# Substitutions in a nanobody against an Erwinia tracheiphila phage protein

The target was a phage protein from Erwinia tracheiphila: MPAKLLMKEILQVTPDSKAELVIWEVDPAVKTSNHKYKYRLAYIVSNTCVVRYDNEAGKGDHKHIGDTEVKTIFTTVQQLLKDFWTDVKIFQR

The starting nanobody, numbered sequentially like the target rather than by an antibody scheme: DVQLQESGGGLVQAGGSLRLSCAASGSIDSFFILGWWRQAPGKEREFVARIIGDGTPDLADSVKGRFTISIDSAENTLALQMNRLKPEDTAVYYCFAMDIGRYWGQGTQVTVSS

Predicted complex (target, then binder):
Amino acid sequence: MPAKLLMKEILQVTPDSKAELVIWEVDPAVKTSNHKYKYRLAYIVSNTCVVRYDNEAGKGDHKHIGDTEVKTIFTTVQQLLKDFWTDVKIFQR
Amino acid sequence: DVQLQESGGGLVQAGGSLRLSCAASGSIDSFFILGWWRQAPGKEREFVARIIGDGTPDLADSVKGRFTISIDSAENTLALQMNRLKPEDTAVYYCFAMDIGRYWGQGTQVTVSS
């Protein structure tokens, strides 16, 4: 089943950092997720990804903050985006 | 489907102030990005100010200290307060909202005379 692209955005956050946001609607669902979305949200500082949210590679919904990997709970795309941005702001402090 | 409508533009002398407002047909609190872009004649549309999520506003360097962006949830509007206006601020100002989709208003003209 072809995936439907819902979002593909690159946001320049500072001169040295950006956010790359990719979200697909897929049918059938990703085998390790209980929902119809496949996504990768990345905050990149000077070519190093320091915050990432994804559900790829059979790991289910999770995030990476620096060297730490944490399982996450998916609810909506809107909440996913807000959670991602919250971590980006915290990292920027 | 989301409709955005700007208001508050007009002609003002340099040093003056204007307040732009953007009304949204859907809940303004549901968008991931809300902001203002502007386009002067013969130029590309350029970033002015935005709010991403519930975060601290981000403003272009050229307007920092002079412009303030805010959300009025009760009125379901996005506002841009523009102070100490300069002739180079002359442009059509566009309201922008983004969630899965991208939505632009029709624009409101701001003209700053010297």

All the structures and outcomes described here were computed predictions, not measurements.

Step 1. D99L replaced an aspartate in the binder's CDR3 that only grazed the target's Met7. The variant scored far above the starting design and became the incumbent. Leu99 settled against Gln78, on a target helix. Since Val77 and Leu81 of that helix lay nearby, a hydrophobic side chain probably suited the spot better than a charge with no partner.

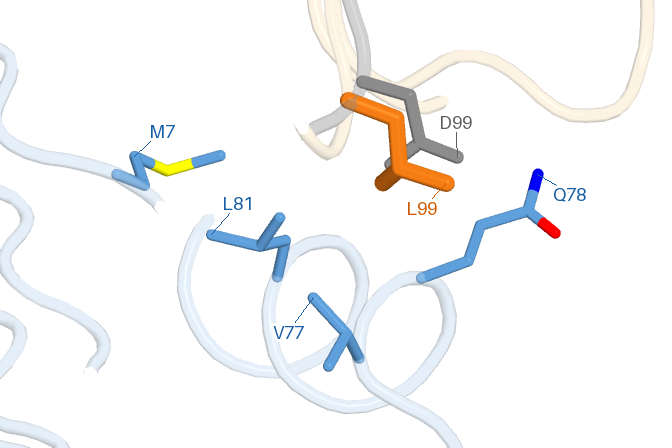
D99L near the target's Met7, Val77, Gln78 and Leu81, with the old side chain gray, the new one orange and target residues blue. These views use one predicted model apiece and draw its polar contacts as dashes; a bond that most other predictions lack is treated as absent in the text.

Step 2. S30G+I52F+I100K+R102Y touched all three binding loops. Ser30 had made a backbone hydrogen bond to the target's Gln78, Ile52 had rested on Trp85, Ile100 had contacted Leu6 and Val77, and Arg102 had formed a salt bridge with Glu9. The set was predicted to be very harmful. The model could not place the binder reliably. A lysine facing hydrophobic residues and a lost salt bridge were both plausible causes.

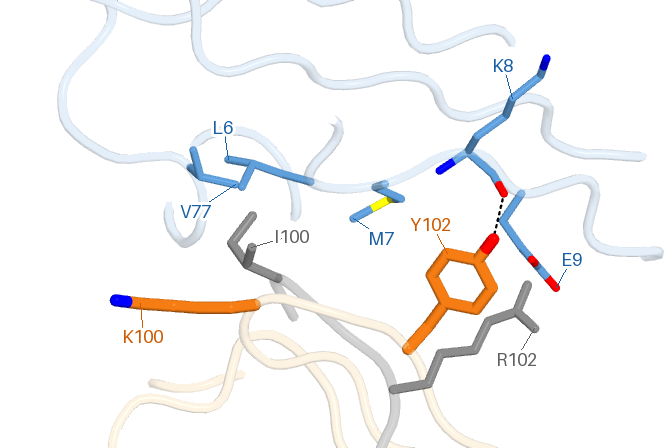
R102Y and I100K beside the target's Leu6, Glu9 and Val77.

Step 3. In F31H+D54Q+I100R+R102F, the outgoing Phe31 had brushed the target's Gln78, while Ile100 had lain against Leu6 and Val77. Asp54 and Arg102 had paired with the target's Lys82 and Glu9, respectively. By the model, this binder was far less likely to bind than the incumbent. No dependable pose emerged, perhaps because the salt bridges were removed just as a charge arrived at a hydrophobic patch.

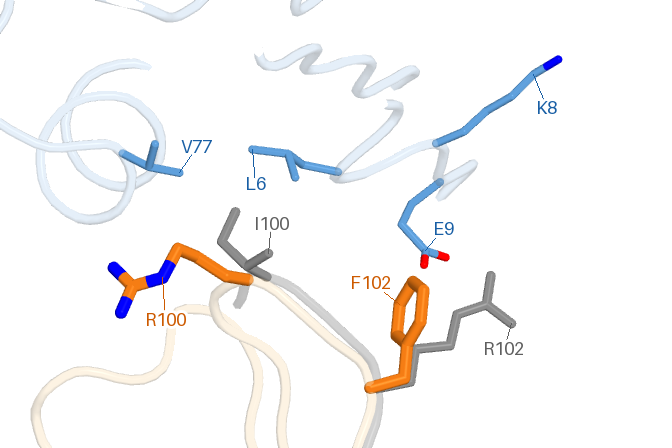
R102F and I100R, overlaid on the earlier design's pose, with the target's Leu6, Glu9 and Val77.

Step 4. D29G+F31M+I100V+R102Y changed Asp29, whose backbone bonded to the target's Gln78, and Phe31, which skimmed the same residue. It also shortened Ile100, next to the target's Leu6 and Val77, and replaced Arg102, the partner of Glu9. The result scored far below the incumbent. Its position on the target was uncertain. Position 100 stayed hydrophobic this time, so a misplaced charge there could not explain every loss so far.

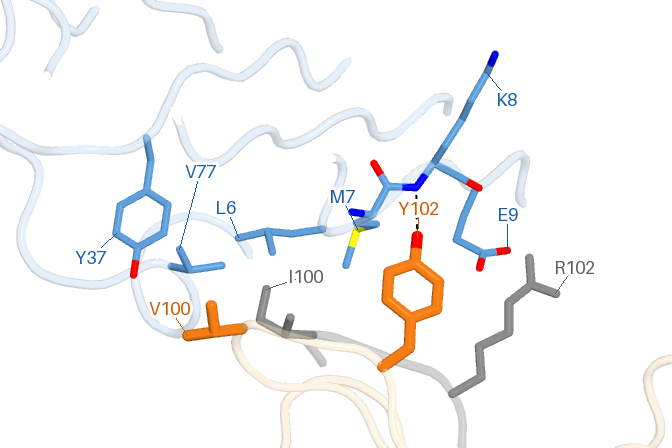
I100V and R102Y near the target's Leu6, Glu9, Tyr37 and Val77.

Step 5. D29A+I33V+I52T+R102G altered residues that had contacted the target's Gln78, Leu11, Trp85 and Glu9, in that order. Together the substitutions were predicted to do great harm. The model found no convincing arrangement of the complex. Threonine would offer the target's tryptophan less nonpolar surface, and glycine could not pair with a glutamate, but neither effect was tested separately.

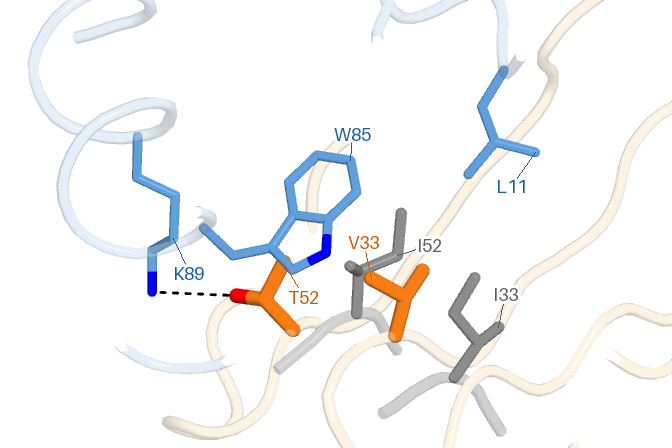
I52T and I33V with the target's Leu11, Trp85 and Lys89.

Step 6. G55Y added a large side chain in CDR2, where the glycine had made no lasting contact with the target. It was predicted to be harmless, scoring about level with the incumbent, and was not kept. Tyr55 lay against the target's Trp85, Thr86 and Lys89 and hydrogen-bonded to Thr86. There was evidently room for a ring, though the contacts did not explain why it brought no gain.

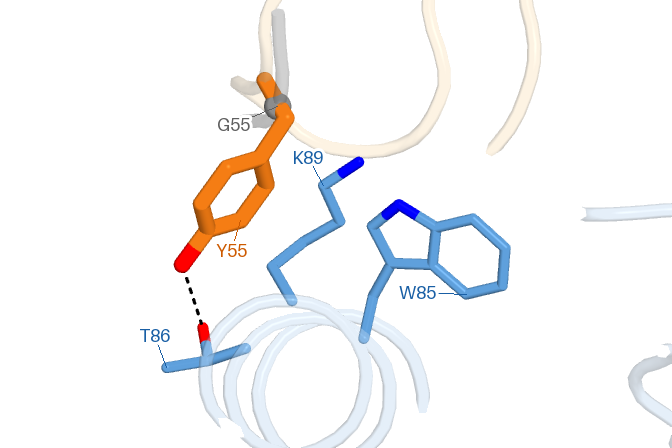
G55Y beside the target's Trp85, Thr86 and Lys89.

Step 7. F32I+D54S+I100L+R102Y included Phe32 of CDR1, which had nestled among the target's Leu21, Leu81 and Trp85. Ile100 had touched the target's Leu6 and Val77, and Asp54 and Arg102 had supplied the salt bridges to Lys82 and Glu9. The variant scored far below the incumbent. With no trustworthy pose to inspect, the loss of the aromatic ring and of the charge pairs remained the likeliest suspects.

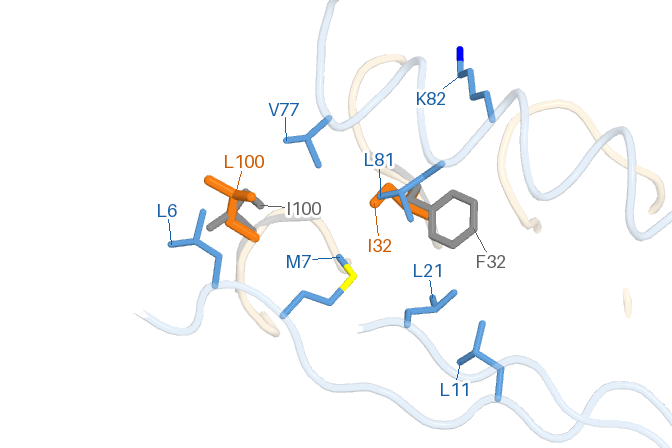
F32I and I100L, overlaid on the earlier design's pose, near the target's Leu6, Leu21, Val77 and Leu81.

Step 8. I52E+L99Y replaced Ile52, which had leaned on the target's Trp85 and bonded to it through the backbone, and Leu99, the neighbor of Gln78. Binding became much less likely, by the model. The binder's placement was unresolved. A glutamate against a tryptophan ring may have been costly, and tyrosine may have fitted poorly where leucine had been; either could have been responsible.

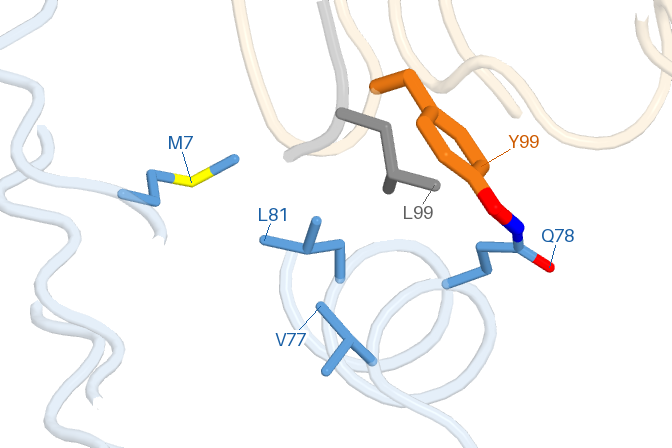
L99Y near the target's Met7, Val77, Gln78 and Leu81.

Step 9. F32Y+I100L added a hydroxyl to the ring that sat among the target's Leu21, Leu81 and Trp85, and reshaped the side chain facing Leu6 and Val77. The pair was predicted to be severely harmful. The model no longer settled on a binding mode. Burying a hydroxyl in a hydrophobic pocket seemed a likelier cause than exchanging isoleucine for leucine, although F32Y was not tried alone.

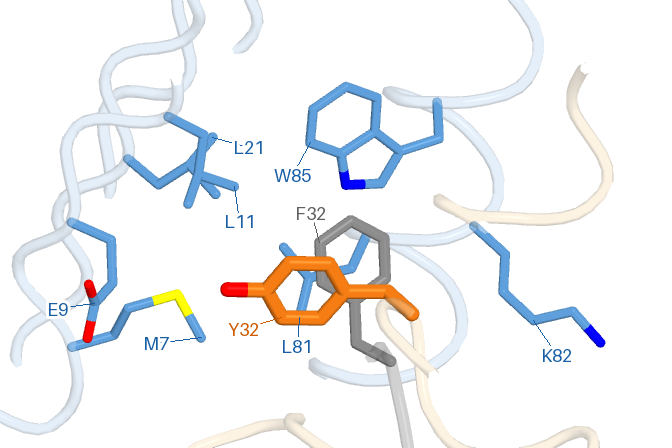
F32Y among the target's Leu11, Leu21, Leu81 and Trp85.

Step 10. F32L changed only the phenylalanine held by the target's Leu21, Leu81 and Trp85. It scored far below the incumbent. Leu32 still reached Trp85 but neither target leucine, and the binder's Asp29 lost its backbone bond to Gln78. Being hydrophobic was apparently not enough here: the pocket seemed to need the length and flat shape of a phenyl ring.

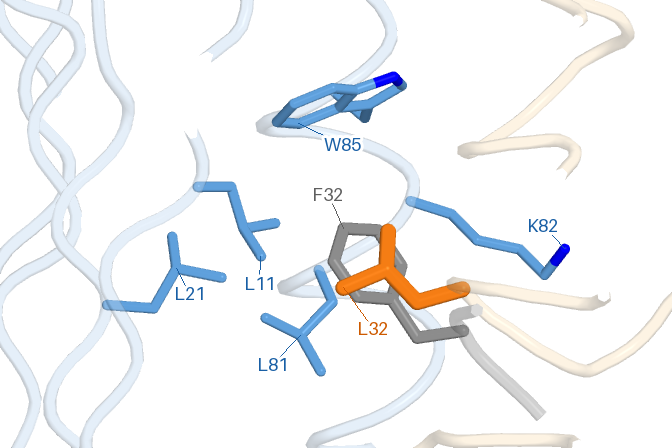
F32L with the target's Leu21, Leu81 and Trp85.

Step 11. D29Y+L99W put aromatic rings in place of Asp29 and Leu99, which had both contacted the target's Gln78, the former through its backbone. The model rated this variant less likely to bind. Trp99 spread across the target's Val77, Gln78 and Leu81, but Tyr29 made no stable contact and the binder's Ser30 also lost its backbone bond to Gln78. The broader packing may not have made up for a loosened CDR1.

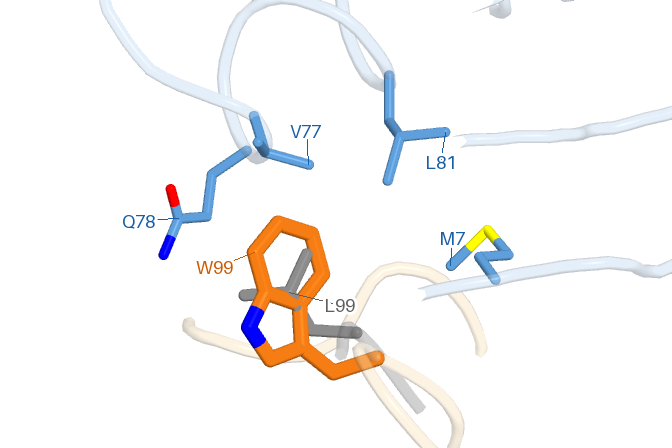
L99W beside the target's Val77, Gln78 and Leu81.

Step 12. R50Q+G53S+D54E+R102Q replaced Arg50, hydrogen-bonded to the backbone of the target's Gln12, and Gly53, which just reached Lys82. Asp54 and Arg102 had been paired with the target's Lys82 and Glu9. The combination was predicted to be harmful. The binder shifted, with Gln50 bonding to the backbone of the target's Val13, Ser53 grazing Thr86, and Gln102 contacting Glu9, Ile10 and Leu11. Glu54 found no partner despite keeping its charge. The new contacts probably did not repay the lost salt bridges and CDR1's lost backbone bonds to Gln78.

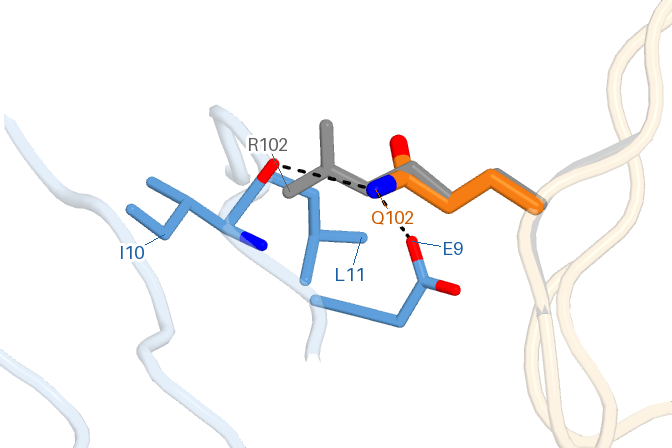
R102Q near the target's Glu9, Ile10 and Leu11, with the old binder overlaid on the new pose.

Step 13. D54G+L99A trimmed the aspartate paired with the target's Lys82 and the leucine resting on Gln78. This scored below the incumbent. Gly54 and Ala99 made only glancing contact with the target's Lys89 and Met7, respectively, and the binder's Asp29 lost its bond to Gln78. Phe32 and Ile100 of the binder picked up contacts with the target's Met7, apparently too little to compensate.

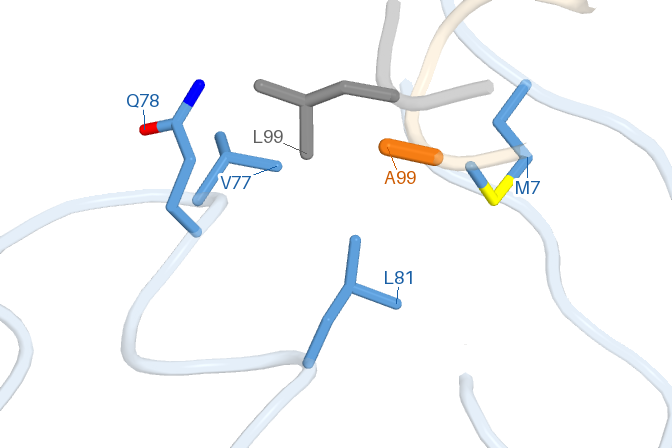
L99A with the target's Met7, Val77, Gln78 and Leu81.

Step 14. F31W+D54S enlarged Phe31, which had lightly touched the target's Gln78, and replaced Asp54, the partner of Lys82. By the model, binding was less likely than for the incumbent. Trp31 had no consistent contact, and Ser54 only brushed the target's lysine. The missing salt bridge was the simplest explanation, though the tryptophan could have contributed.

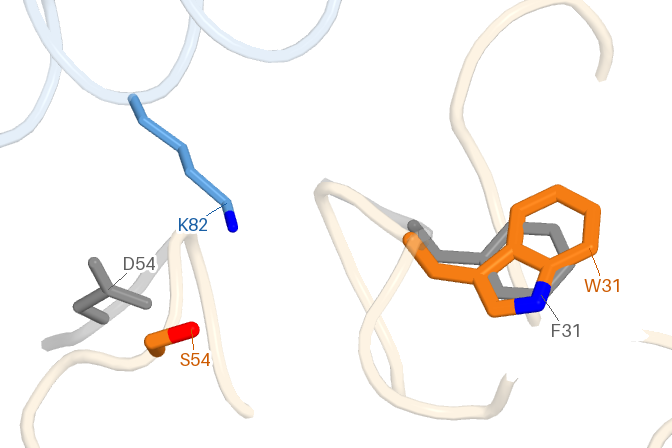
D54S and F31W, shown with the target's Lys82.

Step 15. D29E lengthened an acidic residue that had reached the target's Gln78 through its backbone. The substitution was predicted to be harmless but no improvement, so the incumbent stayed. Glu29 made the same hydrogen bond, as might be expected when a similar side chain leaves the main chain in place.

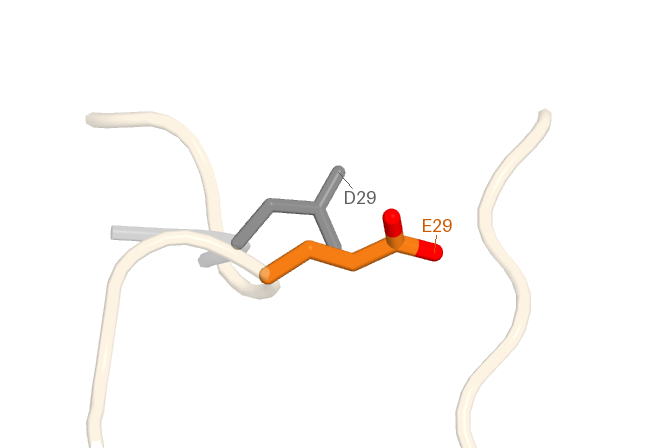
D29E, with no target residue close enough to be drawn.

Step 16. T56D+R102K changed Thr56, which had no regular contact with the target, and Arg102, which lay against Glu9 in a salt bridge. The pair scored above the incumbent and took its place. Lys102 kept both the packing and the salt bridge, while Asp56 remained out of contact, so the contacts did not explain the gain. Of the replacements tried at position 102, only lysine preserved the positive charge.

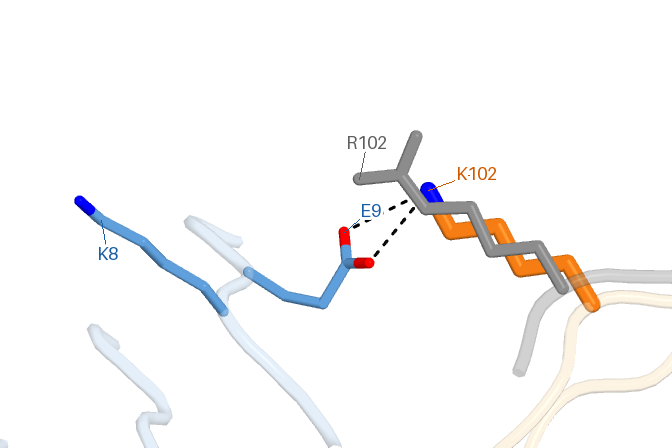
R102K beside the target's Lys8 and Glu9.

Step 17. G53A+G55Y+P57T+I100L altered Gly53, which had skimmed the target's Lys82 and Trp85, and Gly55, which had skimmed Lys89. Pro57 had stood clear of the target, and Ile100 had touched Leu6 and Val77. The set was predicted to be helpful and became the incumbent. Ala53 pressed against the target's Lys82 and Trp85, Tyr55 hydrogen-bonded to Thr86 and lay along Lys89, and Leu100 added Ile23 to its contacts. Thr57 stayed clear.

The binder's Asp56 now formed a salt bridge with the target's Lys89 and a hydrogen bond with Trp85, while Ser30 and Arg50 lost their hydrogen bonds. Closer packing and the newly engaged aspartate probably outweighed those losses, but no single substitution could be credited. Leu100 being tolerated here also pointed to F32Y as the trouble in step 9.

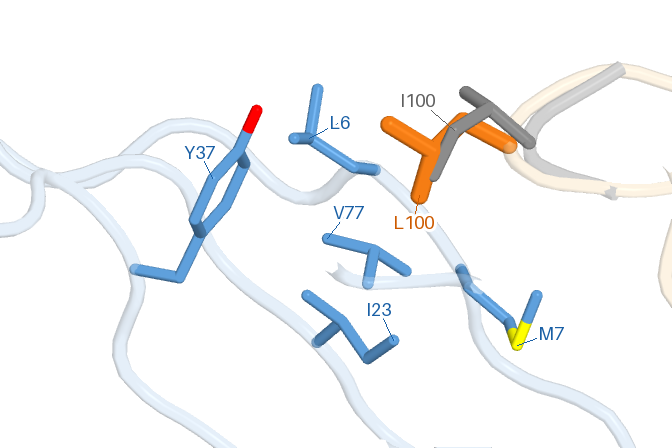
I100L among the target's Leu6, Ile23, Tyr37 and Val77.

Step 18. I33V shortened the CDR1 residue that had rested on the target's Leu11. It scored about the same as the incumbent and was not carried forward. Val33 no longer held that contact, while the binder's Lys102 gained packing against the target's Glu9. The contact with Leu11 seemed to matter little, or else was easily offset.

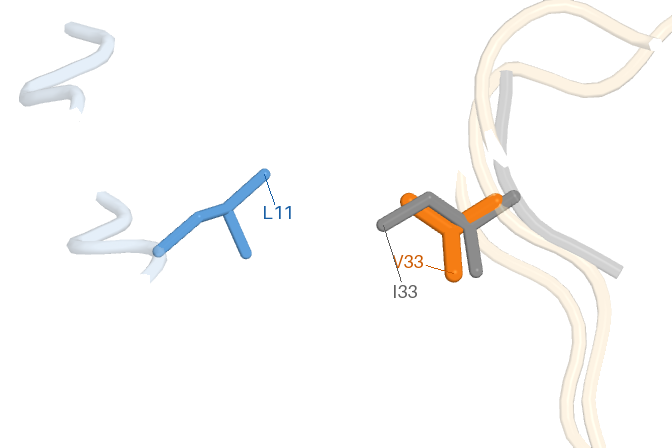
I33V next to the target's Leu11.

Step 19. I52P+L99N replaced the side chains lying against the target's Trp85 and Gln78, respectively. The model judged this variant far less likely to bind, and the incumbent stood. No reliable complex was predicted. Proline may have distorted CDR2, and asparagine returned a small polar group to the position where leucine had outperformed aspartate.

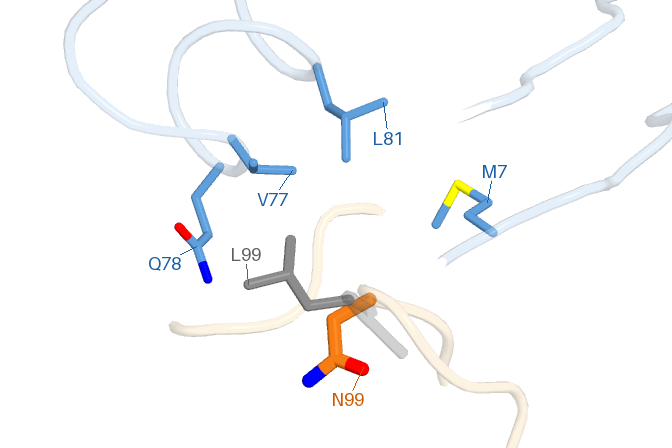
L99N near the target's Met7, Val77, Gln78 and Leu81.

The best design was the one from step 17, carrying G53A+G55Y+T56D+P57T+D99L+I100L+R102K. It scored far above the start and had a confidently predicted interface.

Its sequence was: DVQLQESGGGLVQAGGSLRLSCAASGSIDSFFILGWWRQAPGKEREFVARIIADYDTDLADSVKGRFTISIDSAENTLALQMNRLKPEDTAVYYCFAMLLGKYWGQGTQVTVSS

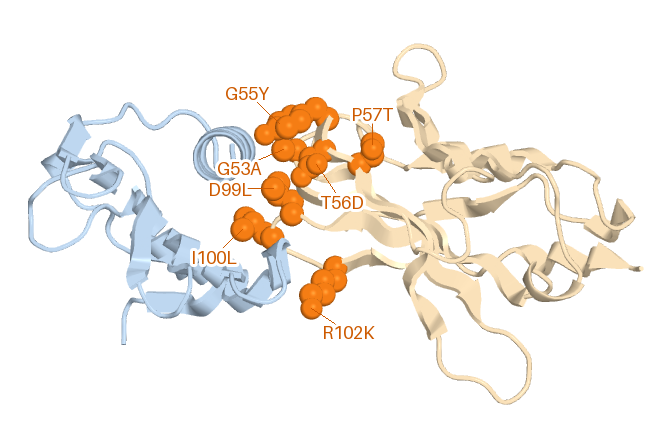
The final complex, with the target pale blue, the binder pale orange and side chains that differ from the start as orange spheres.

The predictions favored a binder with well-fitted hydrophobic side chains, flanked by complementary charges. The clearest preferences were for phenylalanine at binder position 32, among the target's Leu21, Leu81 and Trp85, and for leucine over aspartate at position 99, against Gln78. The favored design also had leucine at 100, facing the target's Leu6, Ile23 and Val77, and isoleucine at 52 with a small alanine at 53, both against Trp85.

Around that core, the model favored a positive residue at binder position 102 for the target's Glu9, and aspartates at 54 and 56 for Lys82 and Lys89. CDR1 held the target's Gln78 through the backbone of residues 29 and 31. Tyrosine at binder position 55 fitted beside the target's Thr86 but brought no gain alone, and positions 29 and 33 tolerated conservative changes.

The changes to avoid, by these predictions, were replacing the binder's Phe32, Ile52 or Asp54, removing the charge at 102, putting a charge at 100, and making 99 polar, tiny or aromatic. Only the preferences for Phe32 and Leu99 were backed by single substitutions; the other warnings were inferred from combinations and were less certain.